Mutating a minibinder against a DUF4189 domain-containing protein

The surface covered by the starting binder is an exposed strand edge, neighbouring aromatic side chains and several proline-rich loops. It belongs to a DUF4189 domain-containing protein from Gammaproteobacteria, and the sequence used may be a single domain. Every structure and binding outcome here comes from prediction, with nothing measured.

Target sequence: MKYILTASLAMLFAVGNARAENGCPPGQLPSMANGAITSCTPAPAGYYQQQAPQSQPSGKWITTWGAIAMGSIDATTNYGVTTGKLSKAEAEADALRRCSVHGEKDCQIALSYHNQCAAIVEPHTNGLPLDAGRVSFAHAVSIPEAMKIAQADCRKVNAATPEVDCKVIYKACTEQMFEKF

Starting binder, 67 residues: DDEERAYKAGEAFKKEYAAQGIDLTLSEFYYNPSTKEYIVLASFIDPKTGKELPAWRSYAEDDPVFD

Folding the sequences together gives this model.
Amino acid sequence: MKYILTASLAMLFAVGNARAENGCPPGQLPSMANGAITSCTPAPAGYYQQQAPQSQPSGKWITTWGAIAMGSIDATTNYGVTTGKLSKAEAEADALRRCSVHGEKDCQIALSYHNQCAAIVEPHTNGLPLDAGRVSFAHAVSIPEAMKIAQADCRKVNAATPEVDCKVIYKACTEQMFEKF
Amino acid sequence: DDEERAYKAGEAFKKEYAAQGIDLTLSEFYYNPSTKEYIVLASFIDPKTGKELPAWRSYAEDDPVFD
């Protein structure tokens, strides 16, 4: 007579238990609301399963890097900017190369960032760049946030010139790249 | 195609978390034929604890995000 069912039943009970993570019931994952984790939602199909391949990944996301270099020639400021590089070193090298295209000899990295946005904010007076002014750089999760941080810093570090106009002269993001499997 | 869909879904998902000040890192994109949904997997750093936590979003294949 057939005794096949007993072994299968024991395996099912042993595999079916999901672990709670970060205060969620088994089979659920935390979810964001109002800047905080406030709810639990069902895990996507296949998240906990080792034996239910109903879904297969179509690809993956790759980190990218951006960089900003600053230098000068003949009292004129120049910037080298880049995004979409696959390493910090590549982004920095490309930014320095772009900064020095006119023979600028003092190019230095001002900012390196990944998977975020960045801004350059220049101090101006009377519609012209401020002599001996200090340029501000910031990165953040969004362009508006990067601009806000850089503009606030620009006003702070150039406070000796109370009429300063801190202009956003560059804004960009370096976004993750999708690679199909 | 699926690459274009991945960029549209990923952008929308990151934008939702960026509105909360959270830097979402995308990891995988896949299609579940049983539910006819695309899924984006990601992670982020919980600002309260500093721990890395998973996040995900599903999109029906006719979701407006793909328009």

The binder's first strand pairs with the target backbone at Ser58, Gly59 and Trp61, while its helix lies over target Trp61 and Phe178. Each mutant is made from the reference, the best design so far, and compared with it. Mutations always name binder residues.

Mutant 1. Phe29Gly strips the side chain from a first-strand residue that rests against target Phe178 and makes backbone hydrogen bonds with target Ser58 and Gly59. Computed binding stays about level, and the starting design remains the reference. Glycine loses the Phe178 contact but keeps the hydrogen bonds, suggesting that the backbone pairing matters more here than the ring.

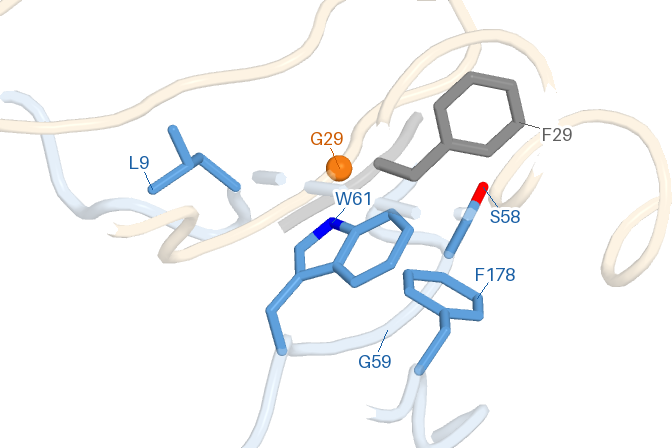
Phe29Gly beside target Ser58, Gly59, Trp61 and Phe178, with the old side chain gray, the new one orange and target residues blue. Throughout, dashed lines are the polar contacts of just the one model drawn; only those that persist from model to model count as bonds in the text.

Mutant 2. Ala6Phe + Tyr7Asp + Phe29Gln alters two helix positions along with the same strand residue. Ala6 and Tyr7 both lie against target Trp61 and Phe178, Tyr7 hydrogen-bonds to the Phe178 backbone, and Phe29 also touches Phe178. By the model, this mutant is far less likely to bind, and it is dropped. No reliable placement emerges. A ring at position 6 may crowd the target's aromatic patch, and the two polar replacements may cover it poorly, but these effects cannot be separated.

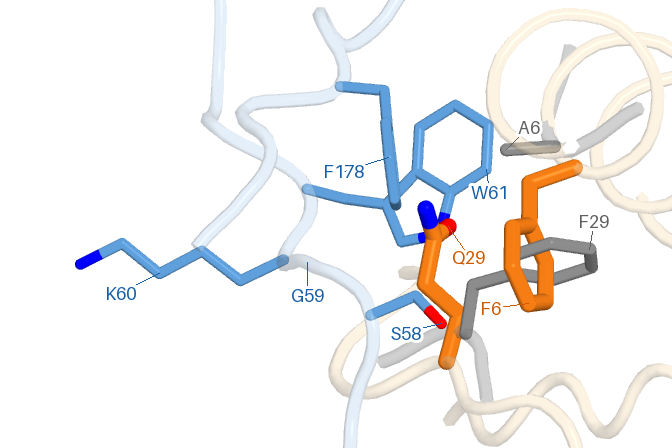
Phe29Gln and Ala6Phe overlaid on the earlier pose, near target Gly59, Trp61 and Phe178.

Mutant 3. Ala18Phe enlarges a helix residue that touches target Val141. There is little change in computed binding, so the reference stands. Phenylalanine still meets Val141, but the binder moves: its Tyr30 gains target Gln50, while its Phe44 leaves target Met32 and its Leu53 leaves target Ile37. The gains and losses may simply cancel.

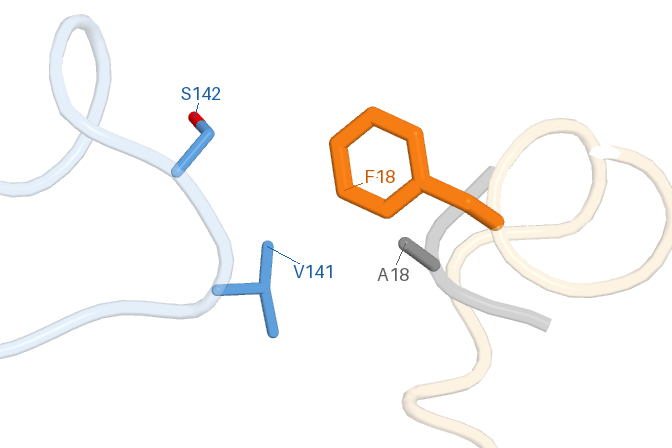
Ala18Phe with target Val141 and Ser142.

Mutant 4. Tyr7Arg + Ser27Lys + Trp56Phe spans the helix and two strands. Tyr7 contacts target Trp61 and Phe178, Ser27 pairs with the backbone of target Trp61, and Trp56 lies against target Leu29, Pro42, Ala43 and Pro44. The mutant is about as likely to bind as the reference, by the model, and is not kept. Arg7 finds no lasting partner, Lys27 preserves the backbone bond, and the smaller Phe56 retains only Leu29 and Pro44. These lost contacts seem dispensable, unless one mutation offsets another.

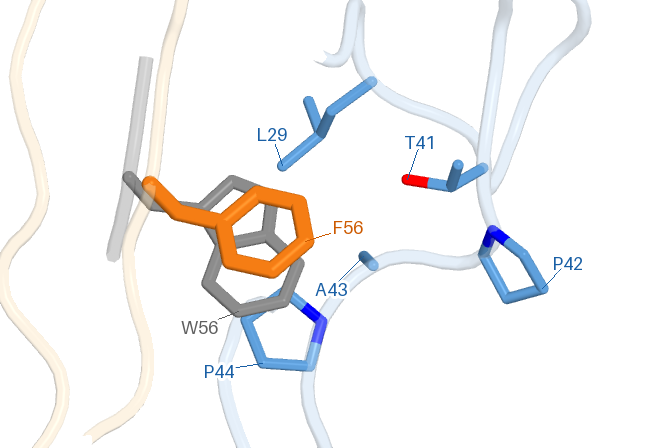
Trp56Phe with target Leu29, Pro42, Ala43 and Pro44.

Mutant 5. Lys14Gly + Leu26Ser + Glu28Phe changes one helix residue and two in the first strand. Lys14 only grazes target Asn115 and Gln176. Leu26 nestles against target Trp61 and Gln176, with a backbone hydrogen bond to the latter, and Glu28 touches target Pro57. Computed binding goes down, leaving the reference unchanged. The binder's position becomes uncertain. Serine would supply little of leucine's nonpolar surface and glycine could loosen the helix, though any of the mutations might be responsible.

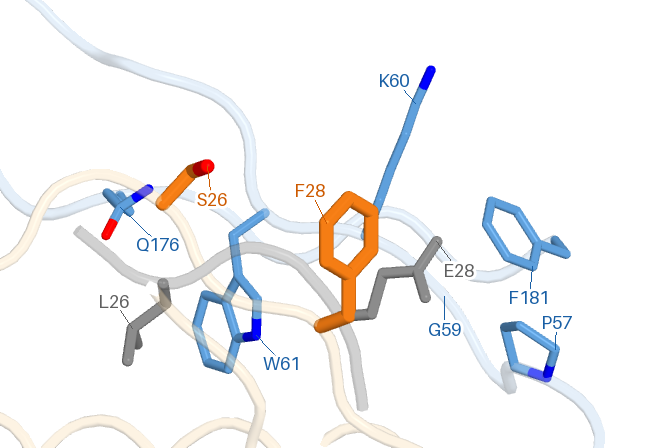
Glu28Phe and Leu26Ser overlaid on the earlier pose, near target Pro57, Lys60, Trp61 and Gln176.

Mutant 6. Ala6Gln + Leu26Glu + Pro33Arg replaces two neighbours of target Trp61, plus a loop proline that brushes target Gln54. Computed binding goes down sharply, and the mutant is set aside. The model settles on no trustworthy arrangement. A longer side chain at position 6 and a charge at 26 plausibly both suit the indole ring of Trp61 poorly, although neither is tested alone.

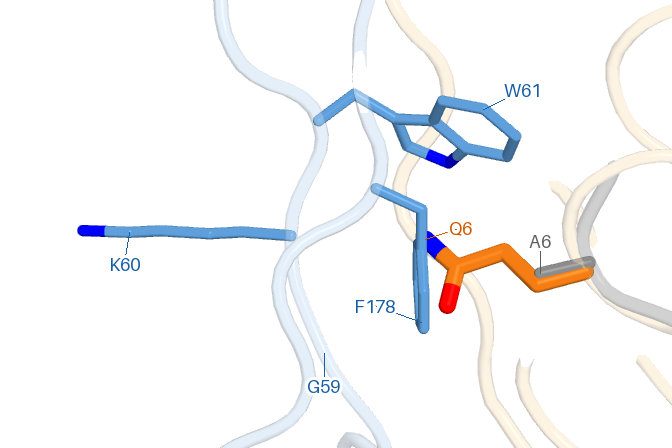
Ala6Gln overlaid on the earlier pose, near target Gly59, Lys60, Trp61 and Phe178.

Mutant 7. Lys14Asn + Leu26Met + Asn32Leu combines another substitution beside target Trp61 and Gln176 with two at the margins. Lys14 skims target Asn115 and Gln176, and Asn32 skims target Ala45. The model rates this mutant less likely to bind, so it is not adopted. Its placement is unreliable. Methionine is hydrophobic, so perhaps position 26 needs a particular shape as well, but the other two mutations cloud that reading.

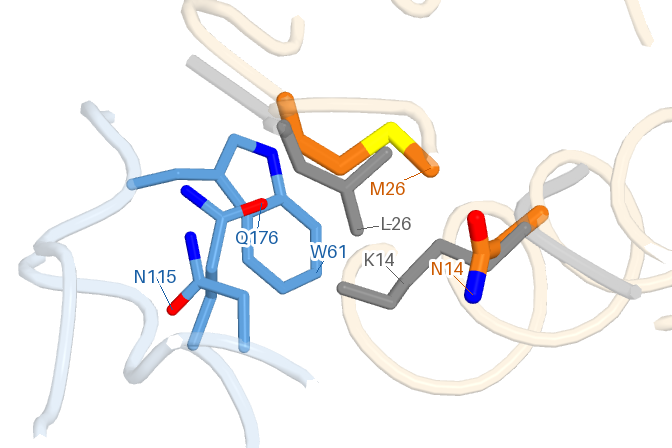
Leu26Met and Lys14Asn with target Trp61, Asn115 and Gln176.

Mutant 8. Asp2Leu changes a residue at the start of the helix that makes only glancing contact with target Ser58. Computed binding goes up, and this mutant becomes the reference. Leu2 now sits against Ser58, the binder repositions, and its Leu53 loses target Ile37. A nonpolar side chain probably covers this end of the paired strand more easily than aspartate, whose charge is costly to take out of water.

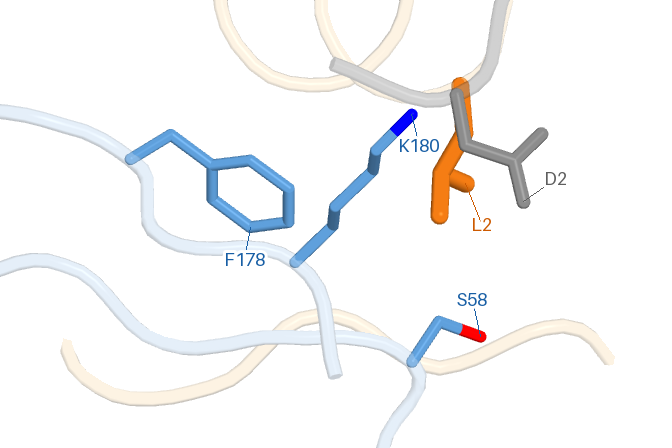
Asp2Leu with target Ser58, Phe178 and Lys180.

Mutant 9. Gly10Arg + Ile22Thr + Lys48Glu involves residues with little direct contact. Gly10 in the helix just reaches target Trp61, loop residue Ile22 has no consistent partner in this reference, and loop residue Lys48 just reaches target Gly35. The result is much less likely to bind, by the model, and is discarded. No dependable complex is predicted. Gly10 may matter because it leaves room for Trp61, which arginine would crowd, though the loop mutations could also contribute.

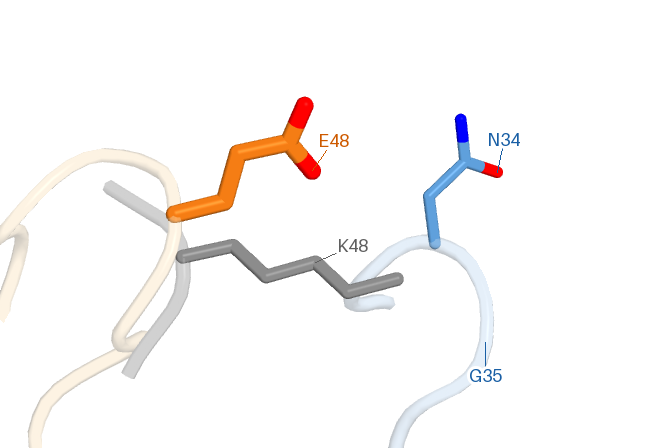
Lys48Glu overlaid on the earlier pose, near target Asn34 and Gly35.

Mutant 10. Glu11Arg reverses the charge of a helix residue that has no persistent contact with the target. By the model, the mutant is more likely to bind, and it takes over as the reference, carrying Leu2 with it. Arg11 lies along target Glu175 and forms a salt bridge with it. Binder Tyr7 also reaches Glu175, Leu53 regains target Ile37, and Pro54 meets target Pro30. The likely reason is that a long, positive side chain attracts a carboxylate that glutamate would repel.

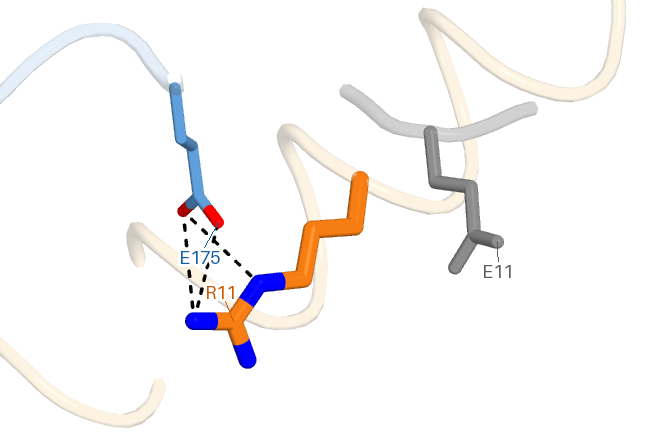
Glu11Arg with target Glu175.

Mutant 11. Arg11Asn + Ser43Glu + Glu52Ile replaces the partner of target Glu175 and two strand residues that make no regular target contact. Computed binding goes down, and the reference keeps its arginine. None of the new side chains engages the target. Binder Tyr7 also loses Glu175, and Pro54 loses target Pro30. The missing salt bridge is the simplest explanation, since asparagine is short and neutral, although the strand mutations may affect the fold.

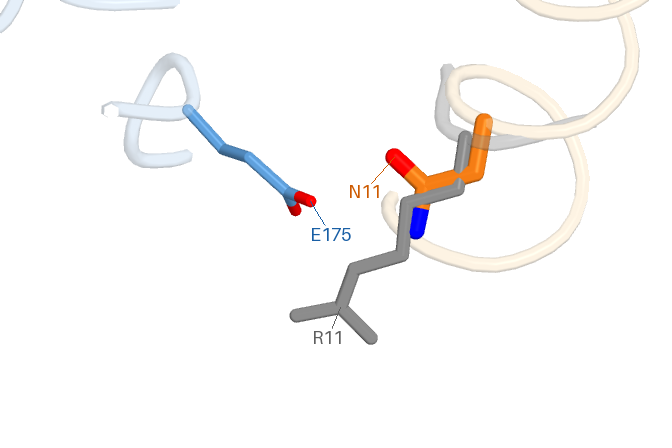
Arg11Asn with target Glu175.

Mutant 12. Leu26Ile exchanges one isomer for another where the reference touches target Trp61 and hydrogen-bonds through its backbone to target Gln176. A large drop in computed binding follows, and leucine stays. The model can no longer place the binder with confidence. Isoleucine has the same size and similar hydrophobicity but branches closer to the backbone, so shape probably governs the fit. That agrees with the mutants carrying serine, glutamate or methionine here, and this time the mutation acts alone.

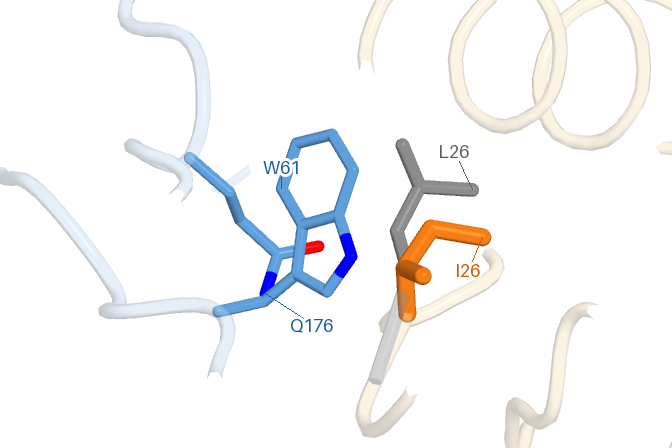
Leu26Ile with target Trp61 and Gln176.

Mutant 13. Ser27Lys + Glu28Leu + Trp56Phe alters the first and third strands. Ser27 pairs with the backbone of target Trp61, Glu28 touches target Pro57, and Trp56 now rests on target Leu29 and Pro44. Computed binding goes up, and all three mutations enter the reference. Lys27 keeps the backbone bond, Leu28 contacts both Pro57 and target Lys60, and Phe56 meets target Ala52 and Pro53 in a rearranged complex. Binder Ile39, Leu41 and Phe44 lose target Pro44, Tyr47 and Met32, respectively. Leucine may suit the proline ring and the nonpolar stem of the lysine. It cannot take sole credit, because mutant 4, which shares the other two mutations, also differs at positions 2, 7 and 11.

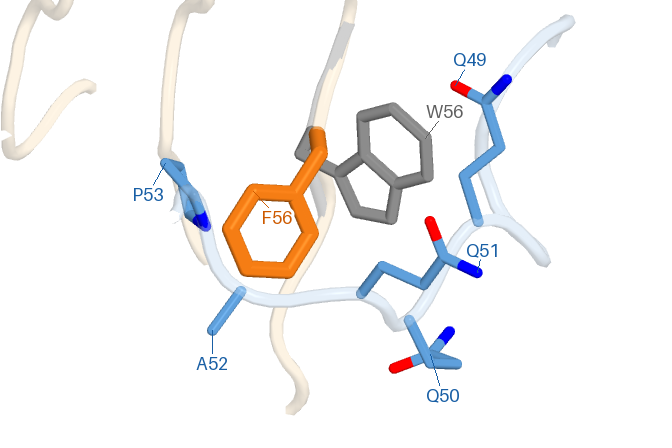
Trp56Phe near target Gln50, Ala52 and Pro53, with the old binder overlaid on the new pose.

Mutant 14. Glu16Asn removes a charge from a helix position with no stable target contact. Computed binding holds roughly steady, and the mutation is not carried forward. Asparagine finds no partner either, as expected for a position outside the interface.

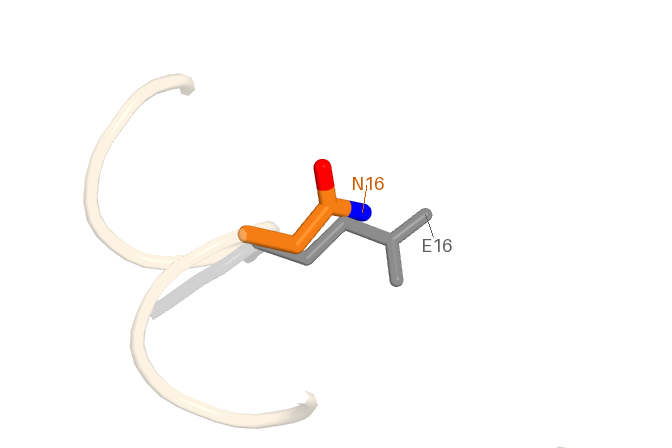
Glu16Asn with the old binder overlaid on the new pose and no target residue near enough to draw.

Mutant 15. Arg11Ala trims the side chain that forms the salt bridge with target Glu175. The mutant is less likely to bind, by the model, so arginine is retained. Alanine does not reach the target, the binder shifts, and its Tyr7 again loses Glu175. This single mutation suggests that arginine contributes an attraction of its own, beyond removing the original negative charge.

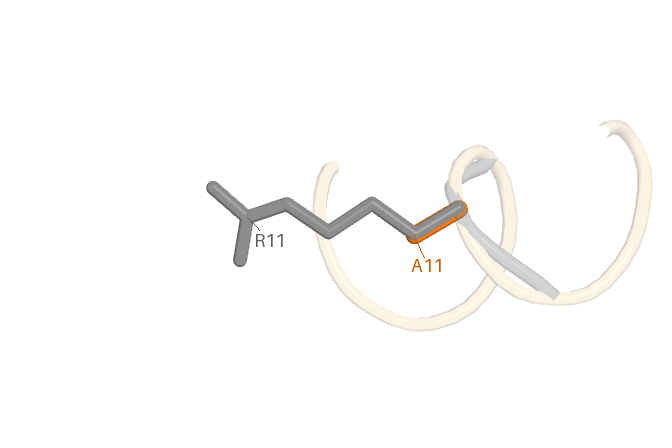
Arg11Ala with the old binder overlaid on the new pose and no target residue within drawing range.

The best design is mutant 13, which carries Asp2Leu + Glu11Arg + Ser27Lys + Glu28Leu + Trp56Phe. By the model, it is far more likely to bind than the starting design, and its interface is predicted with confidence.

Final binder: DLEERAYKAGRAFKKEYAAQGIDLTLKLFYYNPSTKEYIVLASFIDPKTGKELPAFRSYAEDDPVFD

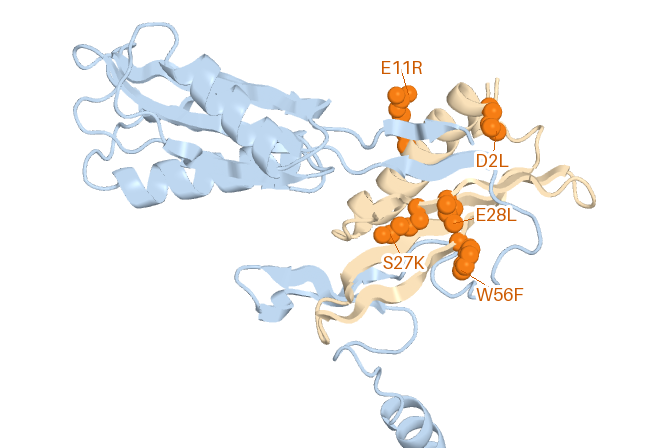
The whole final complex, with the target pale blue, the binder pale orange and side chains that differ from the start as orange spheres.

The predictions favor a binder that pairs a strand with target Ser58, Gly59 and Trp61 and covers target Trp61 and Phe178. Binder positions 27 and 29 supply the backbone bonds and tolerate some side-chain change, whereas position 26 appears to need leucine. On the helix, the clearest gains come from arginine at 11, opposite target Glu175, and leucine at 2, which ends up against target Ser58 and Lys180. Binder Tyr7 and Phe29 cover Phe178, though neither proves indispensable, and binder Asp23 hydrogen-bonds to target Gln116. Leucine at 28 beside target Pro57 and Lys60, and phenylalanine at 56 beside target Ala52 and Pro53, are supported only together with Lys27.

The predictions argue against replacing binder Leu26, even with isoleucine, and against acidic or short neutral side chains at 11. They also suggest keeping binder positions 6 and 10 small beside target Trp61, although that evidence comes only from combined mutations.